Substitutions in an antibody Fv against a Patescibacteria methyltransferase

The target was methylated-DNA--[protein]-cysteine S-methyltransferase from the Patescibacteria group, possibly a single domain of it.

Target sequence: MTSFQKRVYEVVKKIPRGKVLTYKEIAQKIGSPNSARAVGSALNKNYNSKIPCHRVIRSDGKIGKYNRGSKKKINLLKKEGAF

Starting Fv, numbered sequentially along each chain: VH: DVQLQESGPSLVKPSQTLSLTCSVTGDSKSINRVSWIRKFPGNRLEYMGYVSRDGDTKYNPSLKSRISITRDTSKNQYYLDLNSVTTEDTATYYCANFGFDYWGQGTLVTVSA VL: DIVLTQSPATLSVTPGNSVSLSCRASQSDELFIHWYQQKSHESPRLLIKYNDELVSGIPSRFRGRGRGTRFRLSINSVETEDFGMYFCQQFNLFLPTFGGGTKLEIK

Co-folded model of the target and the binder:
């Protein structure tokens, strides 16, 4: 696991149930504001269920990719009260 | 089950502020975001924006300088304010949850001198 | 920005026949399309969510399908209660947008 991936996962694991951040916001929080696509790639490589990658969406409001499928991501967010 | 209902004036004069209330009853805890949507004469729908229980908002950019959506969680009420209205703001206004499976009945607001 | 174009603007059909309503997106971008029915003097009613998921309580004669930029709502054996407006919506978590609608009317 790269140091970039570790920084991404540390921010993401702090996103509360019922909240979301955008890939752009994660990139900003890790000090790499132009890295939103790389943030997305790092999240798609995660299979650790303790890191809530489904709580990260695109800045235009679209769901974004999810390694378990976008419909499952939507259902998780709804179940958590995010919307 | 959740019920939503819009209330407010049916007639507003140009340049004034249109103010509407959405009252949520039933299982109101299941609702995080309440949306406002309007239907113009000619059957066009426009998504206006939402407010969450925490006060987070998103507004349609076409309305951003004129629109404010707020809430009072103790009353389970959600408010739409649309400033500086013109006759082009004449529409039926709806509130809905963000899943869009619960809608109010709608309230027609006419903007006329 | 995704623009949804619904066609035709008006569709006339004899009850018992089947129809298909079109919703075309201006670009492909992993879209989730909802479909709504709105009858005169009623609020919109959600029929289909996330392209193809039938909402509980909606008759099975309604079916959503599509991918990319092309989405359709099918109604098998149209019943008299089906006449009215139909809207597609691009769903997302910030600013969903609606198509211009198709009016389904009796032939």
């Amino acid at each position: 696991m790269t140091s970039f991936q570790k920084r991404v996962y540390e921010v993401v694991k702090k996103i509360p149930r019922g909240k979301v951040l955008t890939y752009k916001e994660i990139a900003q929080k890790i000090g790499s504001p132009n890295s939103a696509r790389a943030v997305g790639s790092a999240l798609n490589k995660n299979y650790n269920s303790k890191i809530p990658c489904h709580r990260v969406i695109r800045s235009d409001g679209k769901i974004g990719k999810y390694n378990r499928g976008s419909k499952k991501k939507i259902n998780l967010l709804k179940k958590e009260g995010a919307f | 089950d959740v019920q939503l209902q819009e209330s407010g004036p049916s007639l507003v004069k140009p340049s004034q502020t249109l103010s509407l209330t959405c009252s949520v009853t039933g299982d109101s805890k299941s609702i995080n975001r309440v949306s406002w949507i309007r239907k113009f004469p000619g059957n066009r729908l426009e998504y206006m924006g939402y407010v969450s229980r925490d006060g987070d908002t998103k507004y349609n950019p076409s309305l951003k300088s004129r629109i404010s959506i707020t809430r009072d969680t103790s009353k389970n009420q959600y408010y739409l304010d649309l400033n500086s209205v013109t006759t082009e703001d004449t529409a039926t206004y709806y509130c809905a949850n963000f899943g869009f499976d619960y809608w109010g009945q709608g309230t027609l607001v006419t903007v006329s001198a | 920005d995704i623009v949804l174009t619904q066609s035709p603007a008006t569709l006339s059909v004899t009850p018992g026949n089947s129809v298909s309503l079109s919703c075309r997106a201006s670009q492909s971008d992993e879209l989730f399309i909802h479909w709504y029915q709105q009858k005169s003097h009623e609020s919109p009613r959600l029929l289909i969510k996330y392209n193809d998921e039938l909402v509980s309580g909606i008759p099975s004669r309604f079916r959503g399908r599509g991918r990319g930029t092309r989405f359709r709502l099918s109604i098998n054996s149209v019943e008299t209660e089906d006449f009215g407006m139909y809207f597609c919506q691009q769903f997302n978590l910030f600013l969903p947008t609606f198509g211009g609608g198709t009016k389904l009317e009796i032939k």

All structures were predicted, and every effect on binding was computed from those models rather than measured.

Round 1 combined heavy-chain R33G with light-chain D29G and E53Q. Heavy-chain R33 had rested against target F83, while light-chain D29 formed salt bridges with target R58 and K62, and E53 grazed target K71. Predicted affinity fell sharply. No reliable binding pose emerged, possibly because the glycines removed useful side chains and loosened their loops.

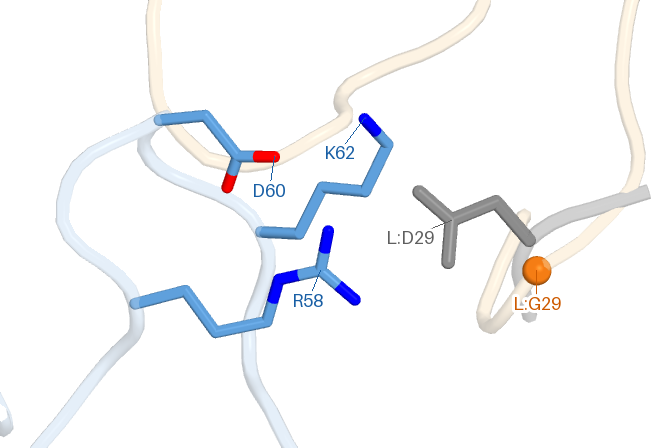
Light-chain D29G, overlaid on the parent pose near target R58, D60 and K62, with the old side chain gray, the new one orange and target residues blue. Only one of the repeated predictions is pictured each time, with dashes for its possible hydrogen bonds; the text goes by what most predictions agree on, which may be fewer bonds.

Round 2 made light-chain F32W and L93I. F32 had touched target I63, S70, K71 and I74. L93 had contacted target I57, I63 and F83, with a backbone hydrogen bond to G61. The modelled interaction got stronger, and this variant became the parent sequence. Both new residues gave up target I63 but kept the other contacts, and I93 also packed against target G61. Nearby, light-chain E30 gained a hydrogen bond to the backbone of target G64. The larger ring and reshaped hydrophobic side chain may have seated the loops better, though their effects could not be separated.

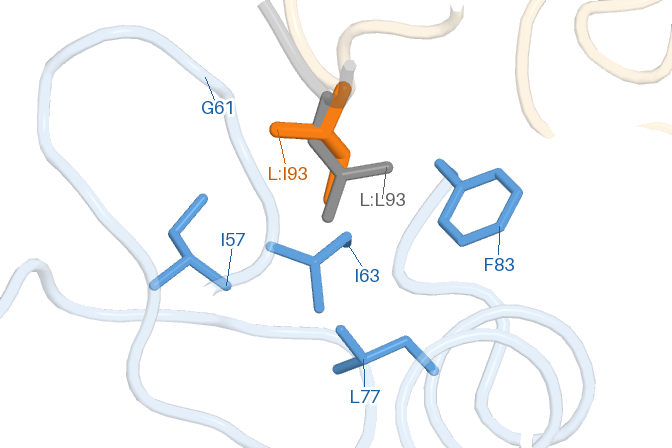
Light-chain L93I with target I57, G61, I63, L77 and F83.

Round 3 tried heavy-chain S52T and G99A, at positions with no consistent target contact. The pair was predicted to be harmful. T52 stayed clear of the target and A99 only brushed target K78, while heavy-chain N32 lost its hydrogen bond to the backbone of target G81. The added methyl groups apparently offered little in return.

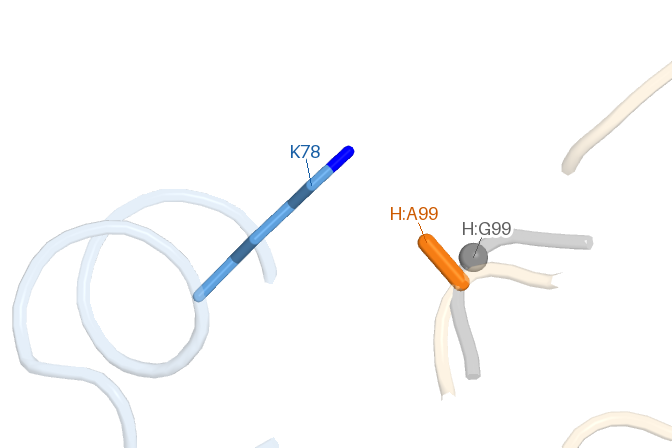
Heavy-chain G99A beside target K78.

Round 4 introduced heavy-chain D54M with light-chain Y50F and N92D. Heavy-chain D54 had formed a salt bridge with target K19. Light-chain Y50 lay against target K71 and I74, and N92 hydrogen-bonded to the backbone of target D60. The variant came out far behind in the prediction. Light-chain F50 kept its packing, but the salt bridge and hydrogen bond disappeared. Methionine cannot pair with lysine's charge, and aspartate lacks asparagine's side-chain hydrogen-bond donor, so both losses may have mattered.

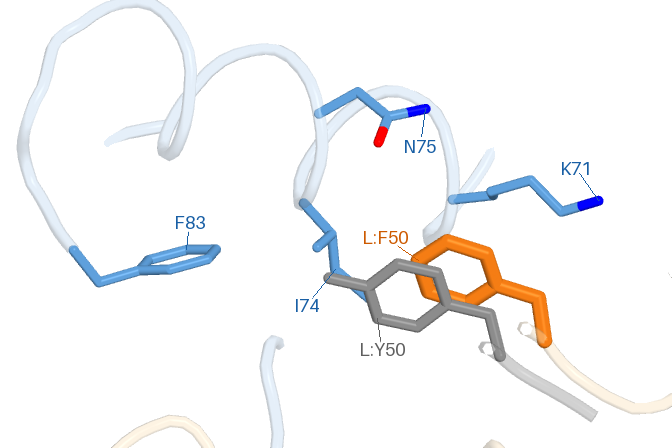
Light-chain Y50F with target K71, I74, N75 and F83.

In round 5, light-chain Y50V and F94N replaced rings that touched target K71 and I74, and target I57 and G61, respectively. The modelled interaction became much weaker, with no dependable pose. The smaller side chains probably covered these surfaces poorly.

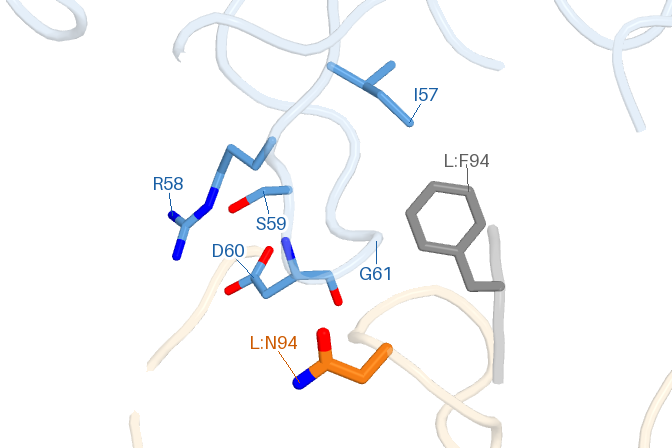
Light-chain F94N, overlaid on the parent pose near target I57 through G61.

Round 6 paired heavy-chain D56E with light-chain I93R. Heavy-chain D56 had a salt bridge to target K19, and light-chain I93 sat against target I57, G61 and F83. Predicted affinity dropped steeply, and the complex could not be modelled reliably. Glutamate preserved the charge, so the likelier problem was a long, charged arginine in a hydrophobic patch.

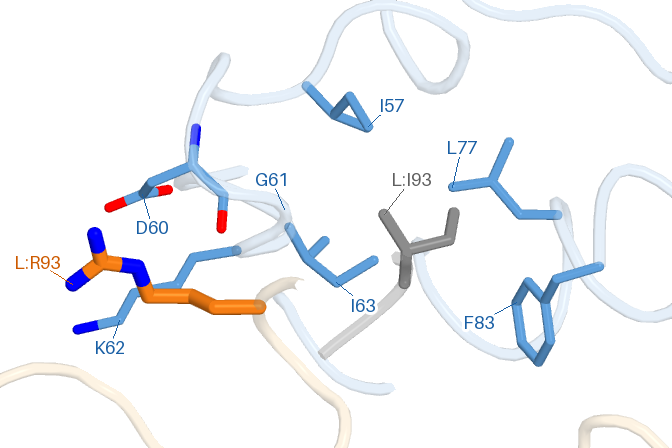
Light-chain I93R, overlaid on the parent pose near target I57, G61, I63 and F83.

Round 7 revisited heavy-chain S52T and G99A and added heavy-chain F100D. None of the original residues held a consistent target contact. This combination came out ahead in the prediction and became the parent sequence. Heavy-chain D100 formed a salt bridge with target K78, and A99 now made a backbone hydrogen bond to that lysine and packed against target F83. F100D was the only difference from round 3, so it accounted for the turnaround in this background, probably by drawing the loop toward K78.

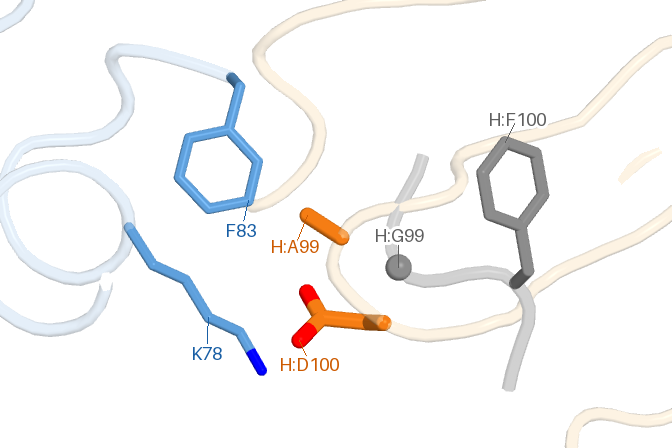
Heavy-chain G99A and F100D with target K78 and F83.

Round 8 tested light-chain Y50W and F94Q. Y50 had contacted target K71 and I74, and F94 now covered target T22, I57 and G61. Predicted affinity fell. Light-chain W50 additionally reached target F83, but I93 lost that contact, and Q94 retained only target G61. The extra reach of tryptophan apparently did not offset the packing lost elsewhere.

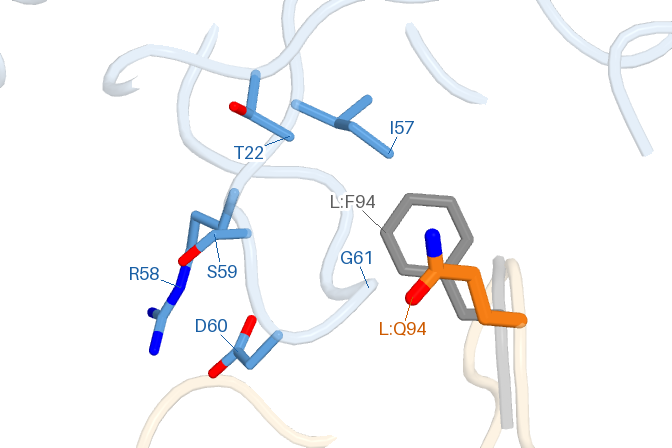
Light-chain F94Q with target T22 and I57 through G61.

Round 9 brought together heavy-chain N32G and light-chain E30Y and W32F. Heavy-chain N32 had touched target G81. Light-chain E30 formed a salt bridge with target R58 and hydrogen bonds to the backbone of I63 and G64, while light-chain W32 lay against target S70, K71 and I74. The set was predicted to be very harmful and gave no convincing pose. Losing the glutamate's polar network was a plausible cause, although the other substitutions may have contributed.

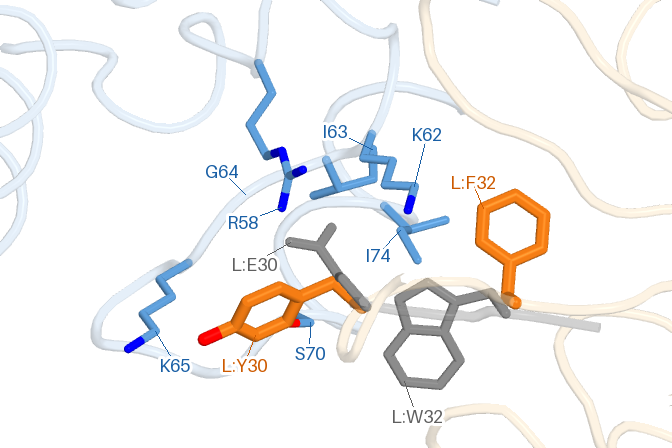
Light-chain E30Y and W32F, overlaid on the parent pose near target R58, I63, G64, S70 and I74.

Round 10 made heavy-chain D100F, at the residue paired with target K78, and light-chain I33V, at a position without regular target contact. The modelled interaction weakened greatly. Neither new residue engaged the target, and heavy-chain A99 lost its hold on target K78 and F83. This supported the inference that the aspartate anchored its whole stretch of loop.

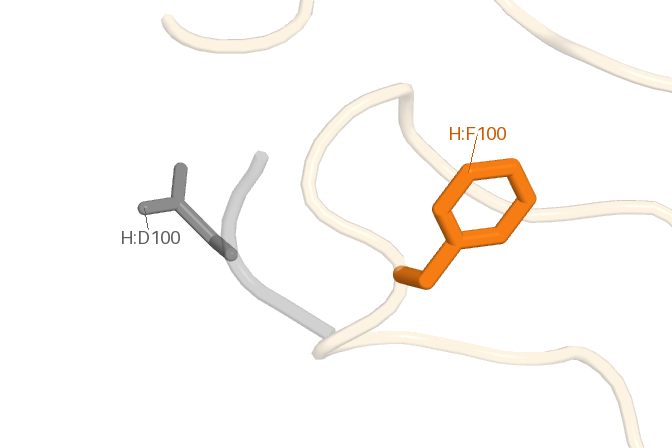
Heavy-chain D100F, with the parent overlaid on the new pose and no target residue close enough to draw.

Round 11 combined heavy-chain N32D, next to target G81, with light-chain I93V, where isoleucine touched target I57, G61, I63 and F83. The variant finished far behind in the prediction, without a trustworthy pose. Valine may have underfilled the hydrophobic patch, or the new charge may have sat poorly near the target's C-terminus.

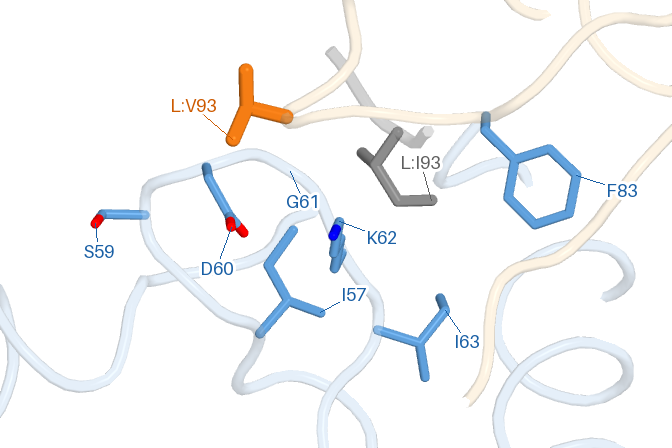
Light-chain I93V, overlaid on the parent pose near target I57, G61, I63 and F83.

Round 12 introduced light-chain Y50R and F94Y, changing the rings against target K71 and I74 and against target T22, I57 and G61. Predicted affinity fell a long way, and the binding pose was uncertain. Arginine could have been repelled by target K71, and the added hydroxyl may have fitted poorly near target I57.

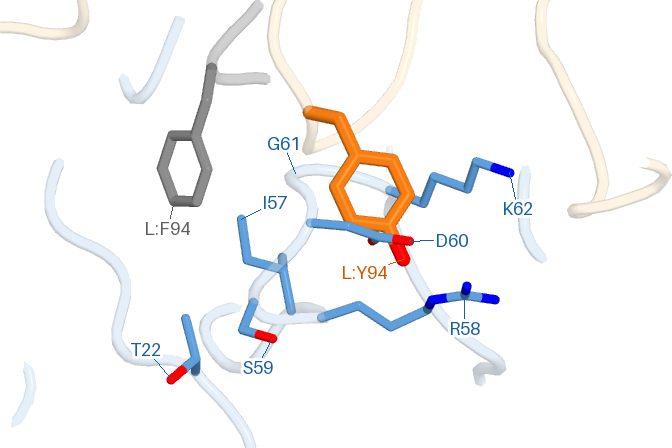
Light-chain F94Y, overlaid on the parent pose near target T22 and I57 through K62.

Round 13 tried light-chain D29R, L31Y and F94Y. D29 had salt bridges to target R58 and K62, despite lying near target D60. L31 skimmed target K62, and F94 contacted target T22, I57 and G61. Together they were predicted to be strongly harmful. Light-chain Y31 packed against target K62, while Y94 lost target T22. Light-chain R29 paired with target D60 but faced R58 and K62, suggesting that the surrounding positive charge outweighed the new salt bridge.

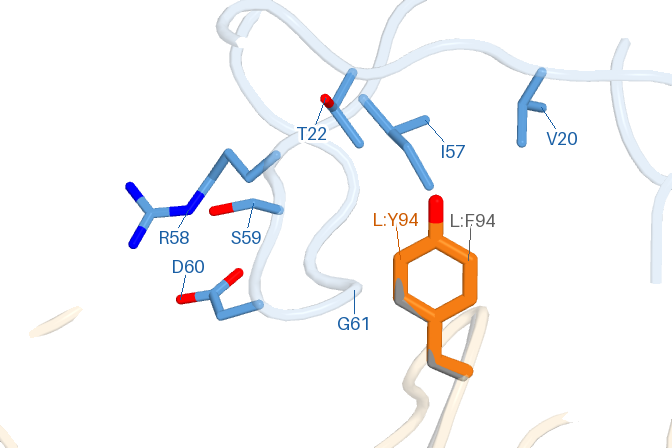
Light-chain F94Y with target V20, T22 and I57 through G61.

Round 14 made heavy-chain A99L with light-chain Y50N and F91W. Heavy-chain A99 had engaged target K78 and F83. Light-chain Y50 rested on target K71 and I74, and F91 on target I63, I74 and F83. The modelled interaction got far weaker. Light-chain W91 kept the same partners, but N50 made only glancing contact, and heavy-chain L99 lost the backbone hydrogen bond to target K78. Leucine may have been too bulky for that close approach, and asparagine too small to replace a ring.

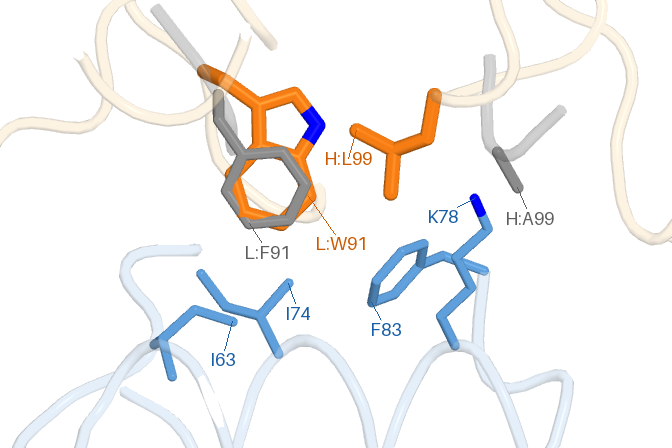
Light-chain F91W and heavy-chain A99L with target I63, I74, K78 and F83.

Round 15 combined heavy-chain N32D and D54N with light-chain F94Q. The original residues had, respectively, touched target G81, paired with target K19, and covered target T22, I57 and G61. Predicted affinity declined sharply, and no pose was well supported. Giving up a salt bridge and aromatic packing together was probably costly.

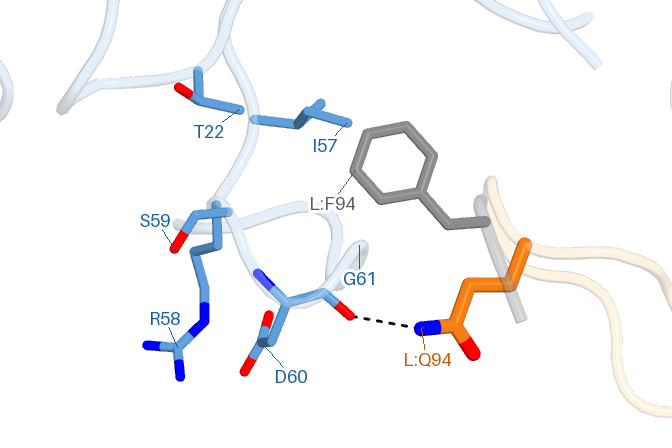
Light-chain F94Q with target T22 and I57 through G61.

Round 16 tested heavy-chain F98L and light-chain D52Y. Both positions had touched the target in the starting design, but neither did so consistently in the parent sequence. The pair was predicted to be helpful and was carried forward. Neither new residue formed a lasting target contact, so the contacts did not explain the gain.

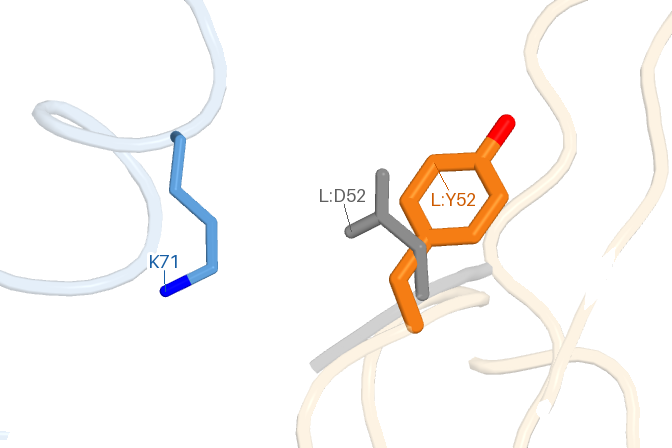
Light-chain D52Y near target K71.

Round 17 made light-chain E30V and F91L. E30 had bonded to target R58 and the backbone of I63 and G64, and F91 had packed against target I63, I74 and F83. This variant came out far behind in the prediction. Light-chain L91 kept its partners, whereas V30 lost touch with the target. As in round 9, removing the carboxylate seemed the likelier cause.

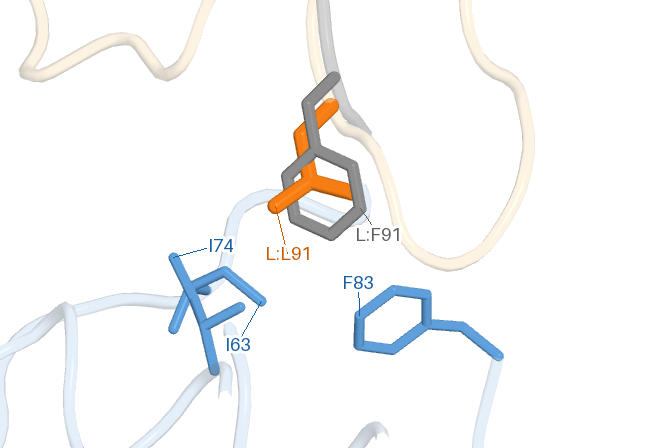
Light-chain F91L with target I63, I74 and F83.

Round 18 paired heavy-chain A99S, at the residue touching target K78 and F83, with light-chain Y52D, which had no regular contact to lose. Predicted affinity was essentially unchanged, and the parent sequence was kept. Heavy-chain S99 preserved alanine's contacts and added a hydrogen bond to the backbone of target F83, while light-chain D52 stayed disengaged. Serine seemed small enough to fit, and the tyrosine appeared dispensable, unless the substitutions offset each other.

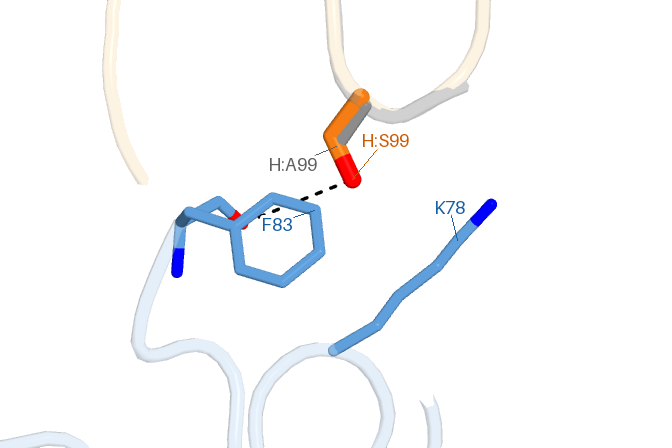
Heavy-chain A99S with target K78 and F83.

The best design came from round 16. It carried heavy-chain S52T, F98L, G99A and F100D with light-chain F32W, D52Y and L93I, and came out far ahead of the start, with a confidently predicted interface.

Final Fv: VH: DVQLQESGPSLVKPSQTLSLTCSVTGDSKSINRVSWIRKFPGNRLEYMGYVTRDGDTKYNPSLKSRISITRDTSKNQYYLDLNSVTTEDTATYYCANLADDYWGQGTLVTVSA VL: DIVLTQSPATLSVTPGNSVSLSCRASQSDELWIHWYQQKSHESPRLLIKYNYELVSGIPSRFRGRGRGTRFRLSINSVETEDFGMYFCQQFNIFLPTFGGGTKLEIK

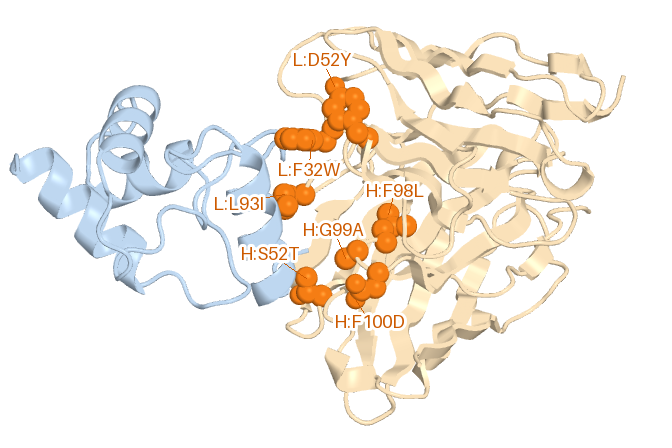
The whole final complex, with the target pale blue, the binder pale orange and side chains that differ from the start as orange spheres.

The predictions favored hydrophobic packing surrounded by acidic residues that met the target's positive charges. Target I57, I63, I74 and F83 were covered by light-chain F91, I93 and F94, with light-chain W32 and Y50 lying against target K71 and I74. Around them, heavy-chain D100 paired with target K78, heavy-chain D54 and D56 with target K19, light-chain D29 and E30 with target R58, and light-chain E53 with target K71. Backbone hydrogen bonds appeared to suit a small residue at heavy-chain 99 and asparagine at light-chain 92.

The models argued against removing the carboxylates at heavy-chain 54 and 100 or light-chain 29 and 30, placing arginine near the basic residues or in the hydrophobic patch, and shrinking light-chain I93. Every variant that replaced light-chain Y50 or F94 also fell behind, even with another aromatic residue. Because substitutions came in groups, most of these preferences remained inferences, and the best-supported one was an aspartate at heavy-chain 100 facing target K78.